# Nanobody substitutions against an arachnid PEP-utilising enzyme mobile domain-containing protein

The starting design is a nanobody (VHH) that meets its target, a PEP-utilising enzyme mobile domain-containing protein from Arachnida, with all three CDR loops and part of its framework.

Starting design: EVQLLESGGGEVQPGGSLRLSCAASGFTLSDSYMSWYRQAPGKQREWVSTIGRNGITYYAESVKGRFTISRDNAKNTLYLQMSSLRAEDTAVYYCAALIYDYFEGSYLLYWGQGTLVTVKP

Target: MAPGSMMRGTPVCAGQVKAPVCVVTTLEDADQIQQGDILVTYATDVGWSPYFPLLGGIVTELGGLISHGAVIAREFGLPSIVGVHGATRQFQSGQIVLLDGSQGTIGLAVAE

The two are predicted to dock like this:
Amino acid sequence: MAPGSMMRGTPVCAGQVKAPVCVVTTLEDADQIQQGDILVTYATDVGWSPYFPLLGGIVTELGGLISHGAVIAREFGLPSIVGVHGATRQFQSGQIVLLDGSQGTIGLAVAE
Amino acid sequence: EVQLLESGGGEVQPGGSLRLSCAASGFTLSDSYMSWYRQAPGKQREWVSTIGRNGITYYAESVKGRFTISRDNAKNTLYLQMSSLRAEDTAVYYCAALIYDYFEGSYLLYWGQGTLVTVKP
Repeated sequence: MAPGSMMRGTPVCAGQVKAPVCVVTTLEDADQIQQGDILVTYATDVGWSPYFPLLGGIVTELGGLISHGAVIAREFGLPSIVGVHGATRQFQSGQIVLLDGSQGTIGLAVAE
Repeated sequence: EVQLLESGGGEVQPGGSLRLSCAASGFTLSDSYMSWYRQAPGKQREWVSTIGRNGITYYAESVKGRFTISRDNAKNTLYLQMSSLRAEDTAVYYCAALIYDYFEGSYLLYWGQGTLVTVKP
């Protein structure tokens, strides 16, 4: 991933959050999610419901404004963007990112 | 007051080993994400490794198999064991703490001042 790179998606729920990403593409690996993490995944469904109270933000590669993840993000007030193609491959769990749910962007936070 | 103090940097030959330490004060190290970052001359700071509050470790692809992150909770100290060092590992290495503040509902990010590692040809 190029230094300073910023990825864009569709804003779903406003807000800014600086936190570690947790890249989790299957529910079997979701136990690694810790309080306040930004979840990066392909999409969410009802099976992800136990993890939403832990999250500080949500980024999905798929989905739109009315997707399951988008609806839940708004309900919990979680900064969120969807349609961020390649996000699960561009980020590694443990990296600190800035998610801007208002501007629809996510990027590595340490270039500052 | 949160403070992070790195040590253990120095000069080493290719293939050599070093252990970096980061002494933490003002918070309990095991309550946070702890990370190592590095910045080579003329480059942006890049992520190296993270150990989470639950003890799970993560590594950048460029260092997997060569570097090991660990912590000693009794000493409130983070470590980076570096082995099979290469010229491209030359950088200032920084300790970073990402502490979840339940009162504010967000992470707060703190940096050490860095320790220089030089891998000589």

Numbering is sequential along each chain, with no antibody scheme. Every structure and binding effect here is computed, not measured.

In CDR1, Tyr33 rests on target Pro20 and hydrogen-bonds to target Gln34 and Asp37. In CDR2, Thr50, Asn54 and Tyr58 bond to the target's Gly94 backbone, Gln34 and Gln32, respectively. In CDR3, Leu98 covers target strand residues Ala19, Pro20 and Ile96. Framework aromatics lie against target residues including Gln92, Gln95 and Val110.

Each trial modifies the incumbent, the best design so far.

## Trial 1: Y33R and Y58R

Where does the Y33R, Y58R variant stand against the incumbent?

Prediction: Far behind. Both contacting tyrosines become flexible, charged arginines, and no reliable pose emerges. Losing the rings' packing is a plausible cause, though neither substitution is isolated.

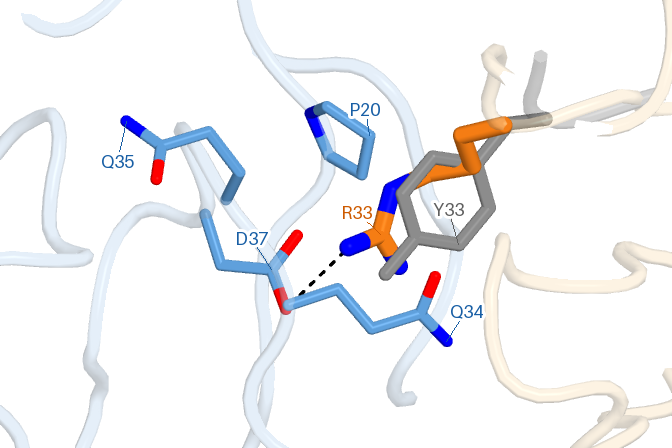
Y33R near target Pro20, Gln34 and Asp37, with the old side chain gray, the new one orange and target residues blue. The close-ups each come from a single predicted structure, whose polar contacts are dashed; the discussion ignores those that don't recur across predictions.

## Trial 2: Y107N

Does Y107N affect binding at all?

Prediction: Yes, modelled binding strengthens, and Y107N is kept. In CDR3, Tyr107 lies against target Pro20 and Gly36 and bonds to the Gln35 backbone. Asparagine bonds instead to the backbone of target Lys18, suggesting that a short polar group suits this strand.

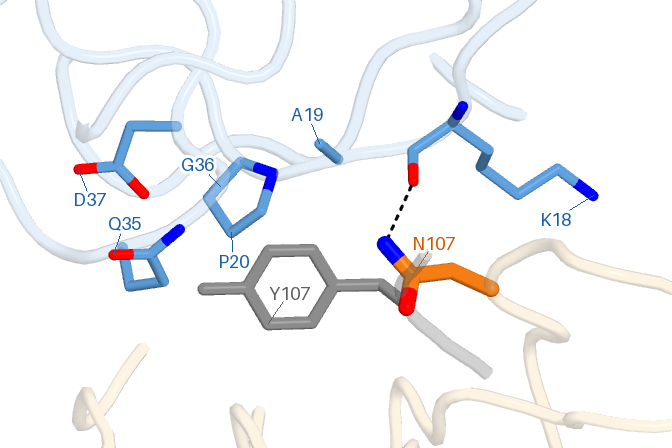
Y107N near target Lys18, Pro20, Gln35 and Gly36.

## Trial 3: T50L and L98G

Do T50L and L98G weaken binding?

Prediction: Yes, predicted binding falls sharply, and the pose becomes uncertain. Leucine lacks threonine's hydroxyl for bonding to target Gly94, while glycine removes the side chain covering target Lys18, Ala19, Pro20 and Ile96. Either loss could be responsible.

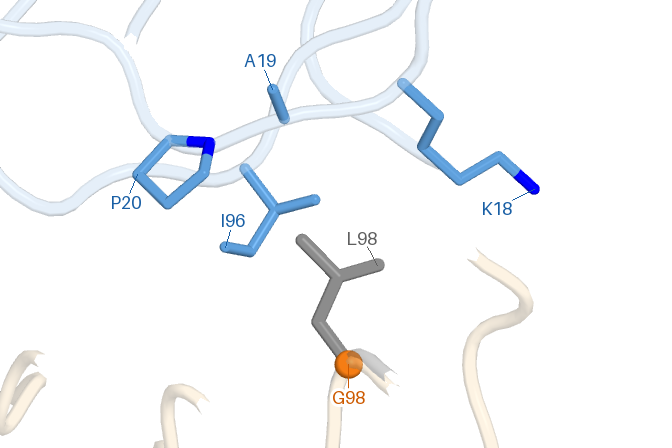
L98G laid onto the earlier design's pose, near target Lys18, Ala19, Pro20 and Ile96.

## Trial 4: Y33I and L109V

Would Y33I with L109V be a step backward?

Prediction: Yes, a large one, with no dependable pose. Isoleucine cannot reproduce Tyr33's bond to target Asp37. Since Leu109 in CDR3 only grazes target Lys18, Y33I is the likelier cause, though unproven.

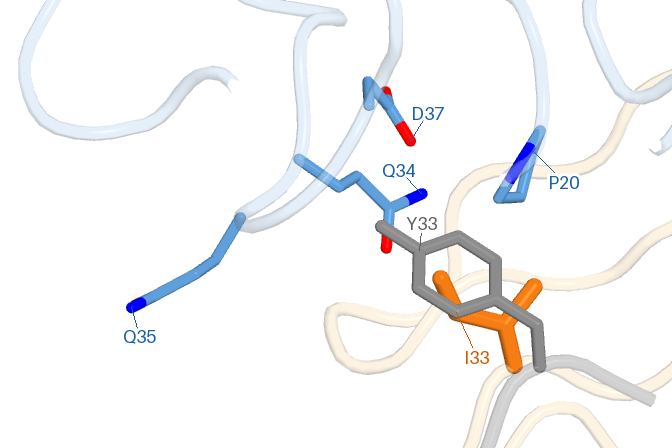
Y33I near target Pro20, Gln34 and Asp37.

## Trial 5: S32H and Y59L

How does the S32H, Y59L variant compare with the incumbent?

Prediction: It ranks ahead, and both substitutions carry forward. CDR1 position 32 makes no lasting contact in either form. In CDR2, Tyr59's glancing contact with target Gln92 becomes a hydrogen bond from Leu59's backbone, and neighbouring Tyr58 regains its bond to target Gln32. The benefit may come from how the loop settles.

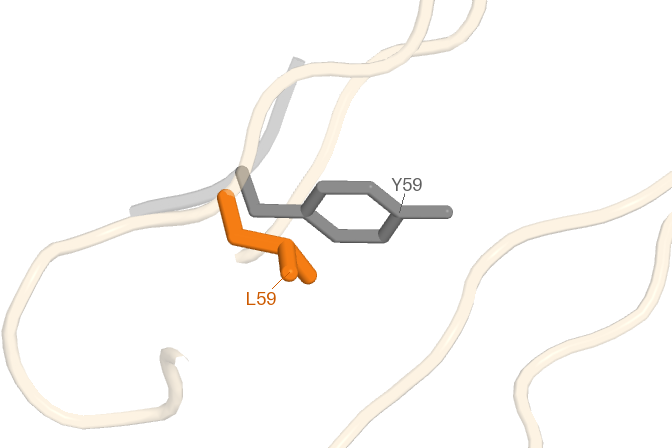
Y59L, with no target residue close enough to draw.

## Trial 6: G52S and I56L

Do G52S and I56L change binding?

Prediction: Yes, computed binding improves, and both CDR2 substitutions stay. Ser52 hydrogen-bonds to target Gln34, which glycine hardly reaches, while Leu56 preserves packing against target Gln32. The new bond may help, but binder Tyr33 and the backbones of Arg53 and Asn54 lose theirs to Gln34, so contacts explain the gain only partly.

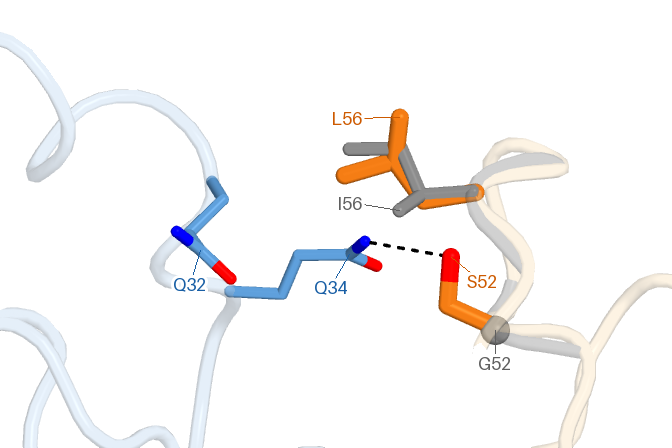
I56L and G52S near target Gln32 and Gln34.

## Trial 7: R53Q and Y58H

Is binding weaker with R53Q and Y58H?

Prediction: Yes, it is expected to weaken. Gln53 loses arginine's bond to the target's Gln35 backbone, and binder Asn54 stops packing against target Gln34. His58 still covers target Ser93 and Gly94 but makes no bond to Gln32. Both replacements may be too short.

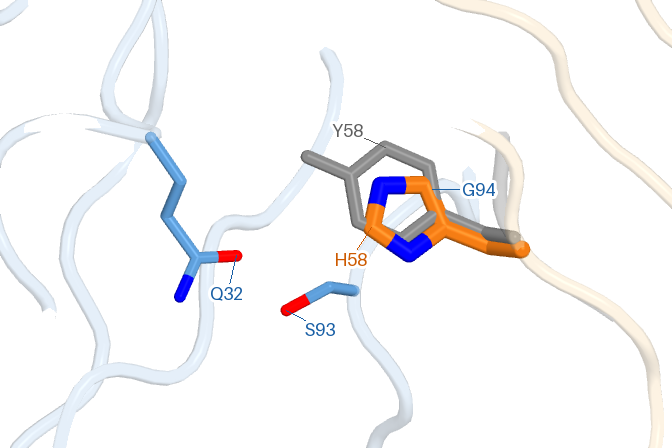
Y58H near target Gln32, Ser93 and Gly94.

## Trial 8: Y33W

Would Y33W set this binder back?

Prediction: Yes, severely, and its placement becomes uncertain. Tyr33 combines a ring against target Pro20 with a bond to target Asp37. Tryptophan is bulkier and lacks the hydroxyl, so being aromatic is apparently not enough.

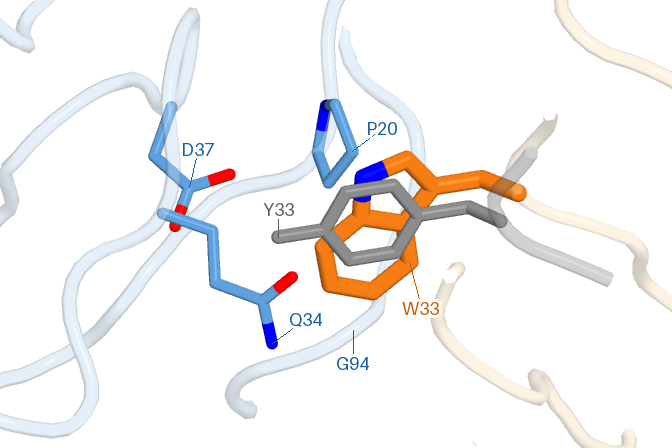
Y33W near target Pro20, Gln34, Asp37 and Gly94.

## Trial 9: L59D and N107L

Where do L59D and N107L leave the design?

Prediction: Far behind the incumbent, without a trustworthy pose. Leu107 lacks the amide that probably bonds to the backbone of target Lys18, and Asp59 puts a charge where leucine brushes target Gln92. Their effects cannot be separated.

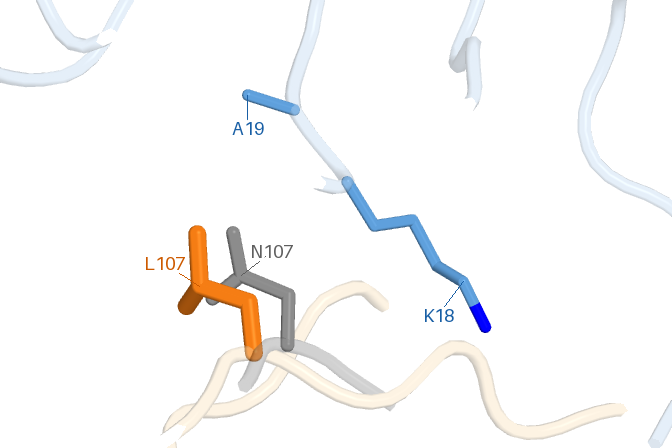
N107L near target Lys18 and Ala19.

## Trial 10: T50Q and Y58K

Do T50Q and Y58K make any difference?

Prediction: Yes, modelled binding weakens greatly, and no clear pose results. Thr50 and Tyr58 both sit against target Gly94, and they bond to its backbone and to target Gln32, respectively. Flexible glutamine and lysine may fit this close-packed patch poorly.

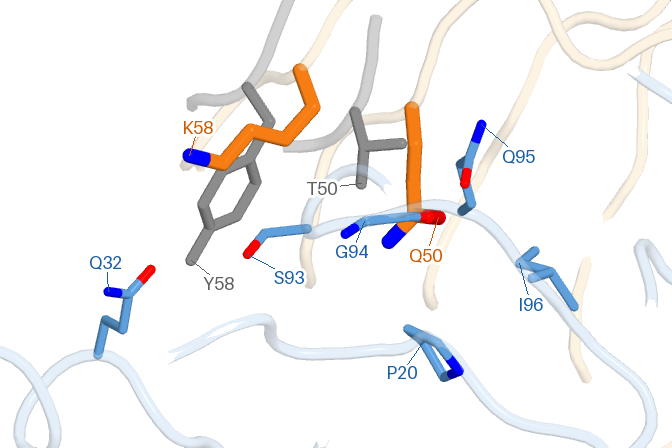
Y58K and T50Q near target Gln32, Ser93 and Gly94.

## Trial 11: Y33H and S35T

Do Y33H and S35T weaken binding?

Prediction: Yes, computed binding drops steeply. In CDR1, His33 still touches target Pro20 but loses the Asp37 bond, while Thr35 trades serine's slight contact with target Gly94 for packing against Ile96. Binder Leu56 and Tyr58 both release target Gln32. New bonds from binder Tyr37 and Tyr58 evidently do not compensate.

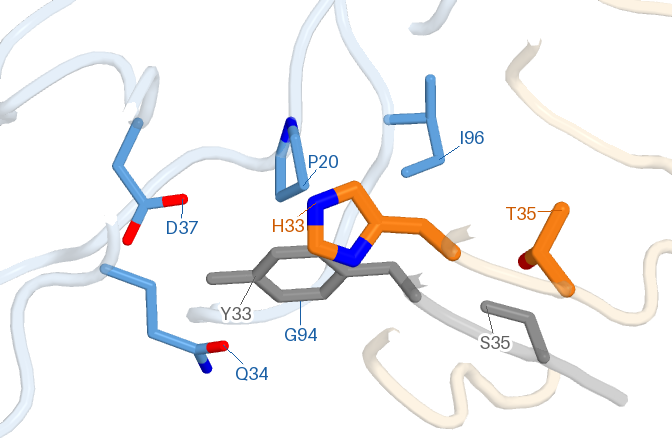
Y33H and S35T near target Pro20, Asp37, Gly94 and Ile96.

## Trial 12: R53Y and I99V

Would R53Y with I99V be a step backward?

Prediction: Yes, a long one. Tyr53 keeps the bond to the target's Gln35 backbone and adds packing against Gln34, while CDR3 position 99 has no stable contact either way. Binder Tyr58 switches its bond from target Gln32 to Gln34, and binder Leu56 also leaves Gln32, which may explain the decline.

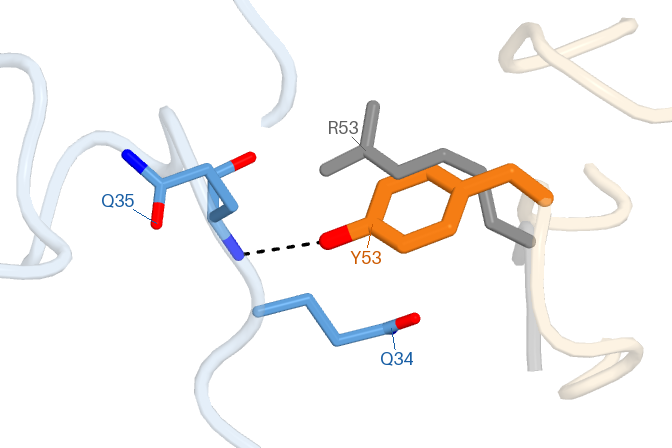
R53Y near target Gln34 and Gln35.

## Trial 13: L56F

Where does L56F stand relative to the incumbent?

Prediction: Ahead, so it is retained. Leu56 contacts target Gln32, whereas phenylalanine reaches both Asp31 and Gln32. The broader ring probably covers this helical patch better.

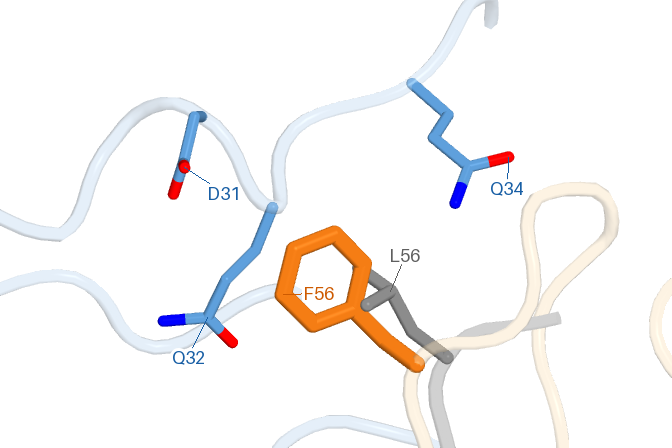
L56F near target Asp31, Gln32 and Gln34.

## Trial 14: S52G and N107F

Do S52G and N107F do anything to binding?

Prediction: Yes, predicted binding weakens. Phe107 bonds backbone to backbone with target Lys18 and adds packing across Lys18, Ala19, Pro20 and Gly36. However, Gly52 gives up serine's bond to target Gln34, and binder Phe56 leaves target Asp31. These losses may outweigh the added packing.

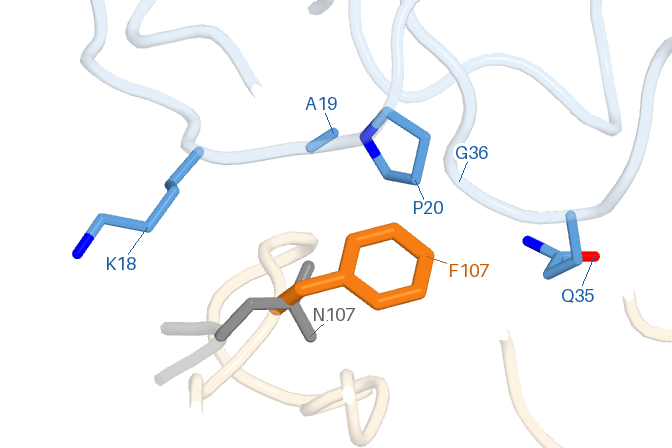
N107F near target Lys18, Ala19, Pro20 and Gly36.

## Trial 15: L98Y

Does L98Y weaken binding?

Prediction: Yes, the expected loss is large. Leu98 touches target Pro20 and Ile96, but tyrosine retains only Ile96. Binder Ser52 also loses its bond to target Gln34, and framework Arg45 leaves target Val110, suggesting that the larger side chain shifts the interface.

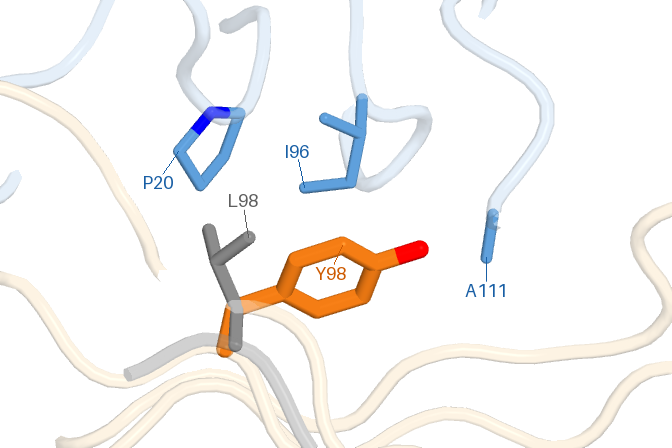
L98Y near target Pro20, Ile96 and Ala111.

## Trial 16: R53Y and N54D

Would R53Y with N54D be a setback?

Prediction: Yes, a major one. Tyr53 again keeps the bond to the target's Gln35 backbone, but Asp54 touches target Gln34 without asparagine's hydrogen bond. Binder Phe56 loses target Asp31, and binder Tyr58 loses its bond to target Gln32. Both R53Y variants lose that last bond, casting suspicion on Tyr53 without isolating it.

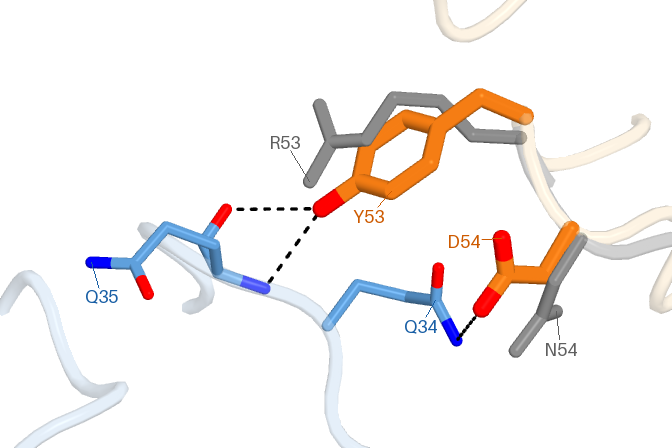
R53Y and N54D near target Gln34 and Gln35.

## What this target wants

The best design comes from trial 13 and carries S32H, G52S, I56F (through leucine), Y59L and Y107N. Its predicted binding is far better than the start's, with a confidently modelled interface.

Final design: EVQLLESGGGEVQPGGSLRLSCAASGFTLSDHYMSWYRQAPGKQREWVSTISRNGFTYLAESVKGRFTISRDNAKNTLYLQMSSLRAEDTAVYYCAALIYDYFEGSNLLYWGQGTLVTVKP

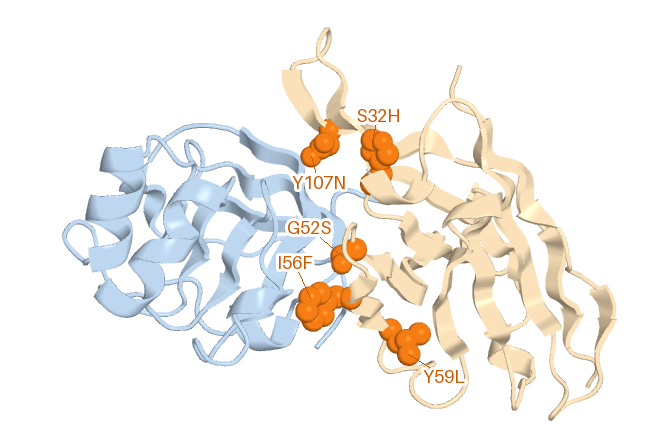
The final complex, with the target pale blue, the binder pale orange and side chains that differ from the start as orange spheres.

The predictions favor binder Tyr33 against target Pro20 and Asp37, and aliphatic Leu98 against target Pro20 and Ile96. They also favor a broad ring at binder position 56 over the target helix, and a small amide at 107 beside the backbone of target Lys18. Single substitutions support all four choices.

Paired substitutions give less certain support for a hydrogen-bonding CDR2: Thr50 to target Gly94, Ser52 and Asn54 to target Gln34, Arg53 to target Gln35, and Tyr58 to target Gln32.

The predictions argue against replacing Tyr33, putting tyrosine at binder position 98, or pulling CDR2 away from target Gln32. Extra packing appears most useful when it leaves these hydrogen bonds in place.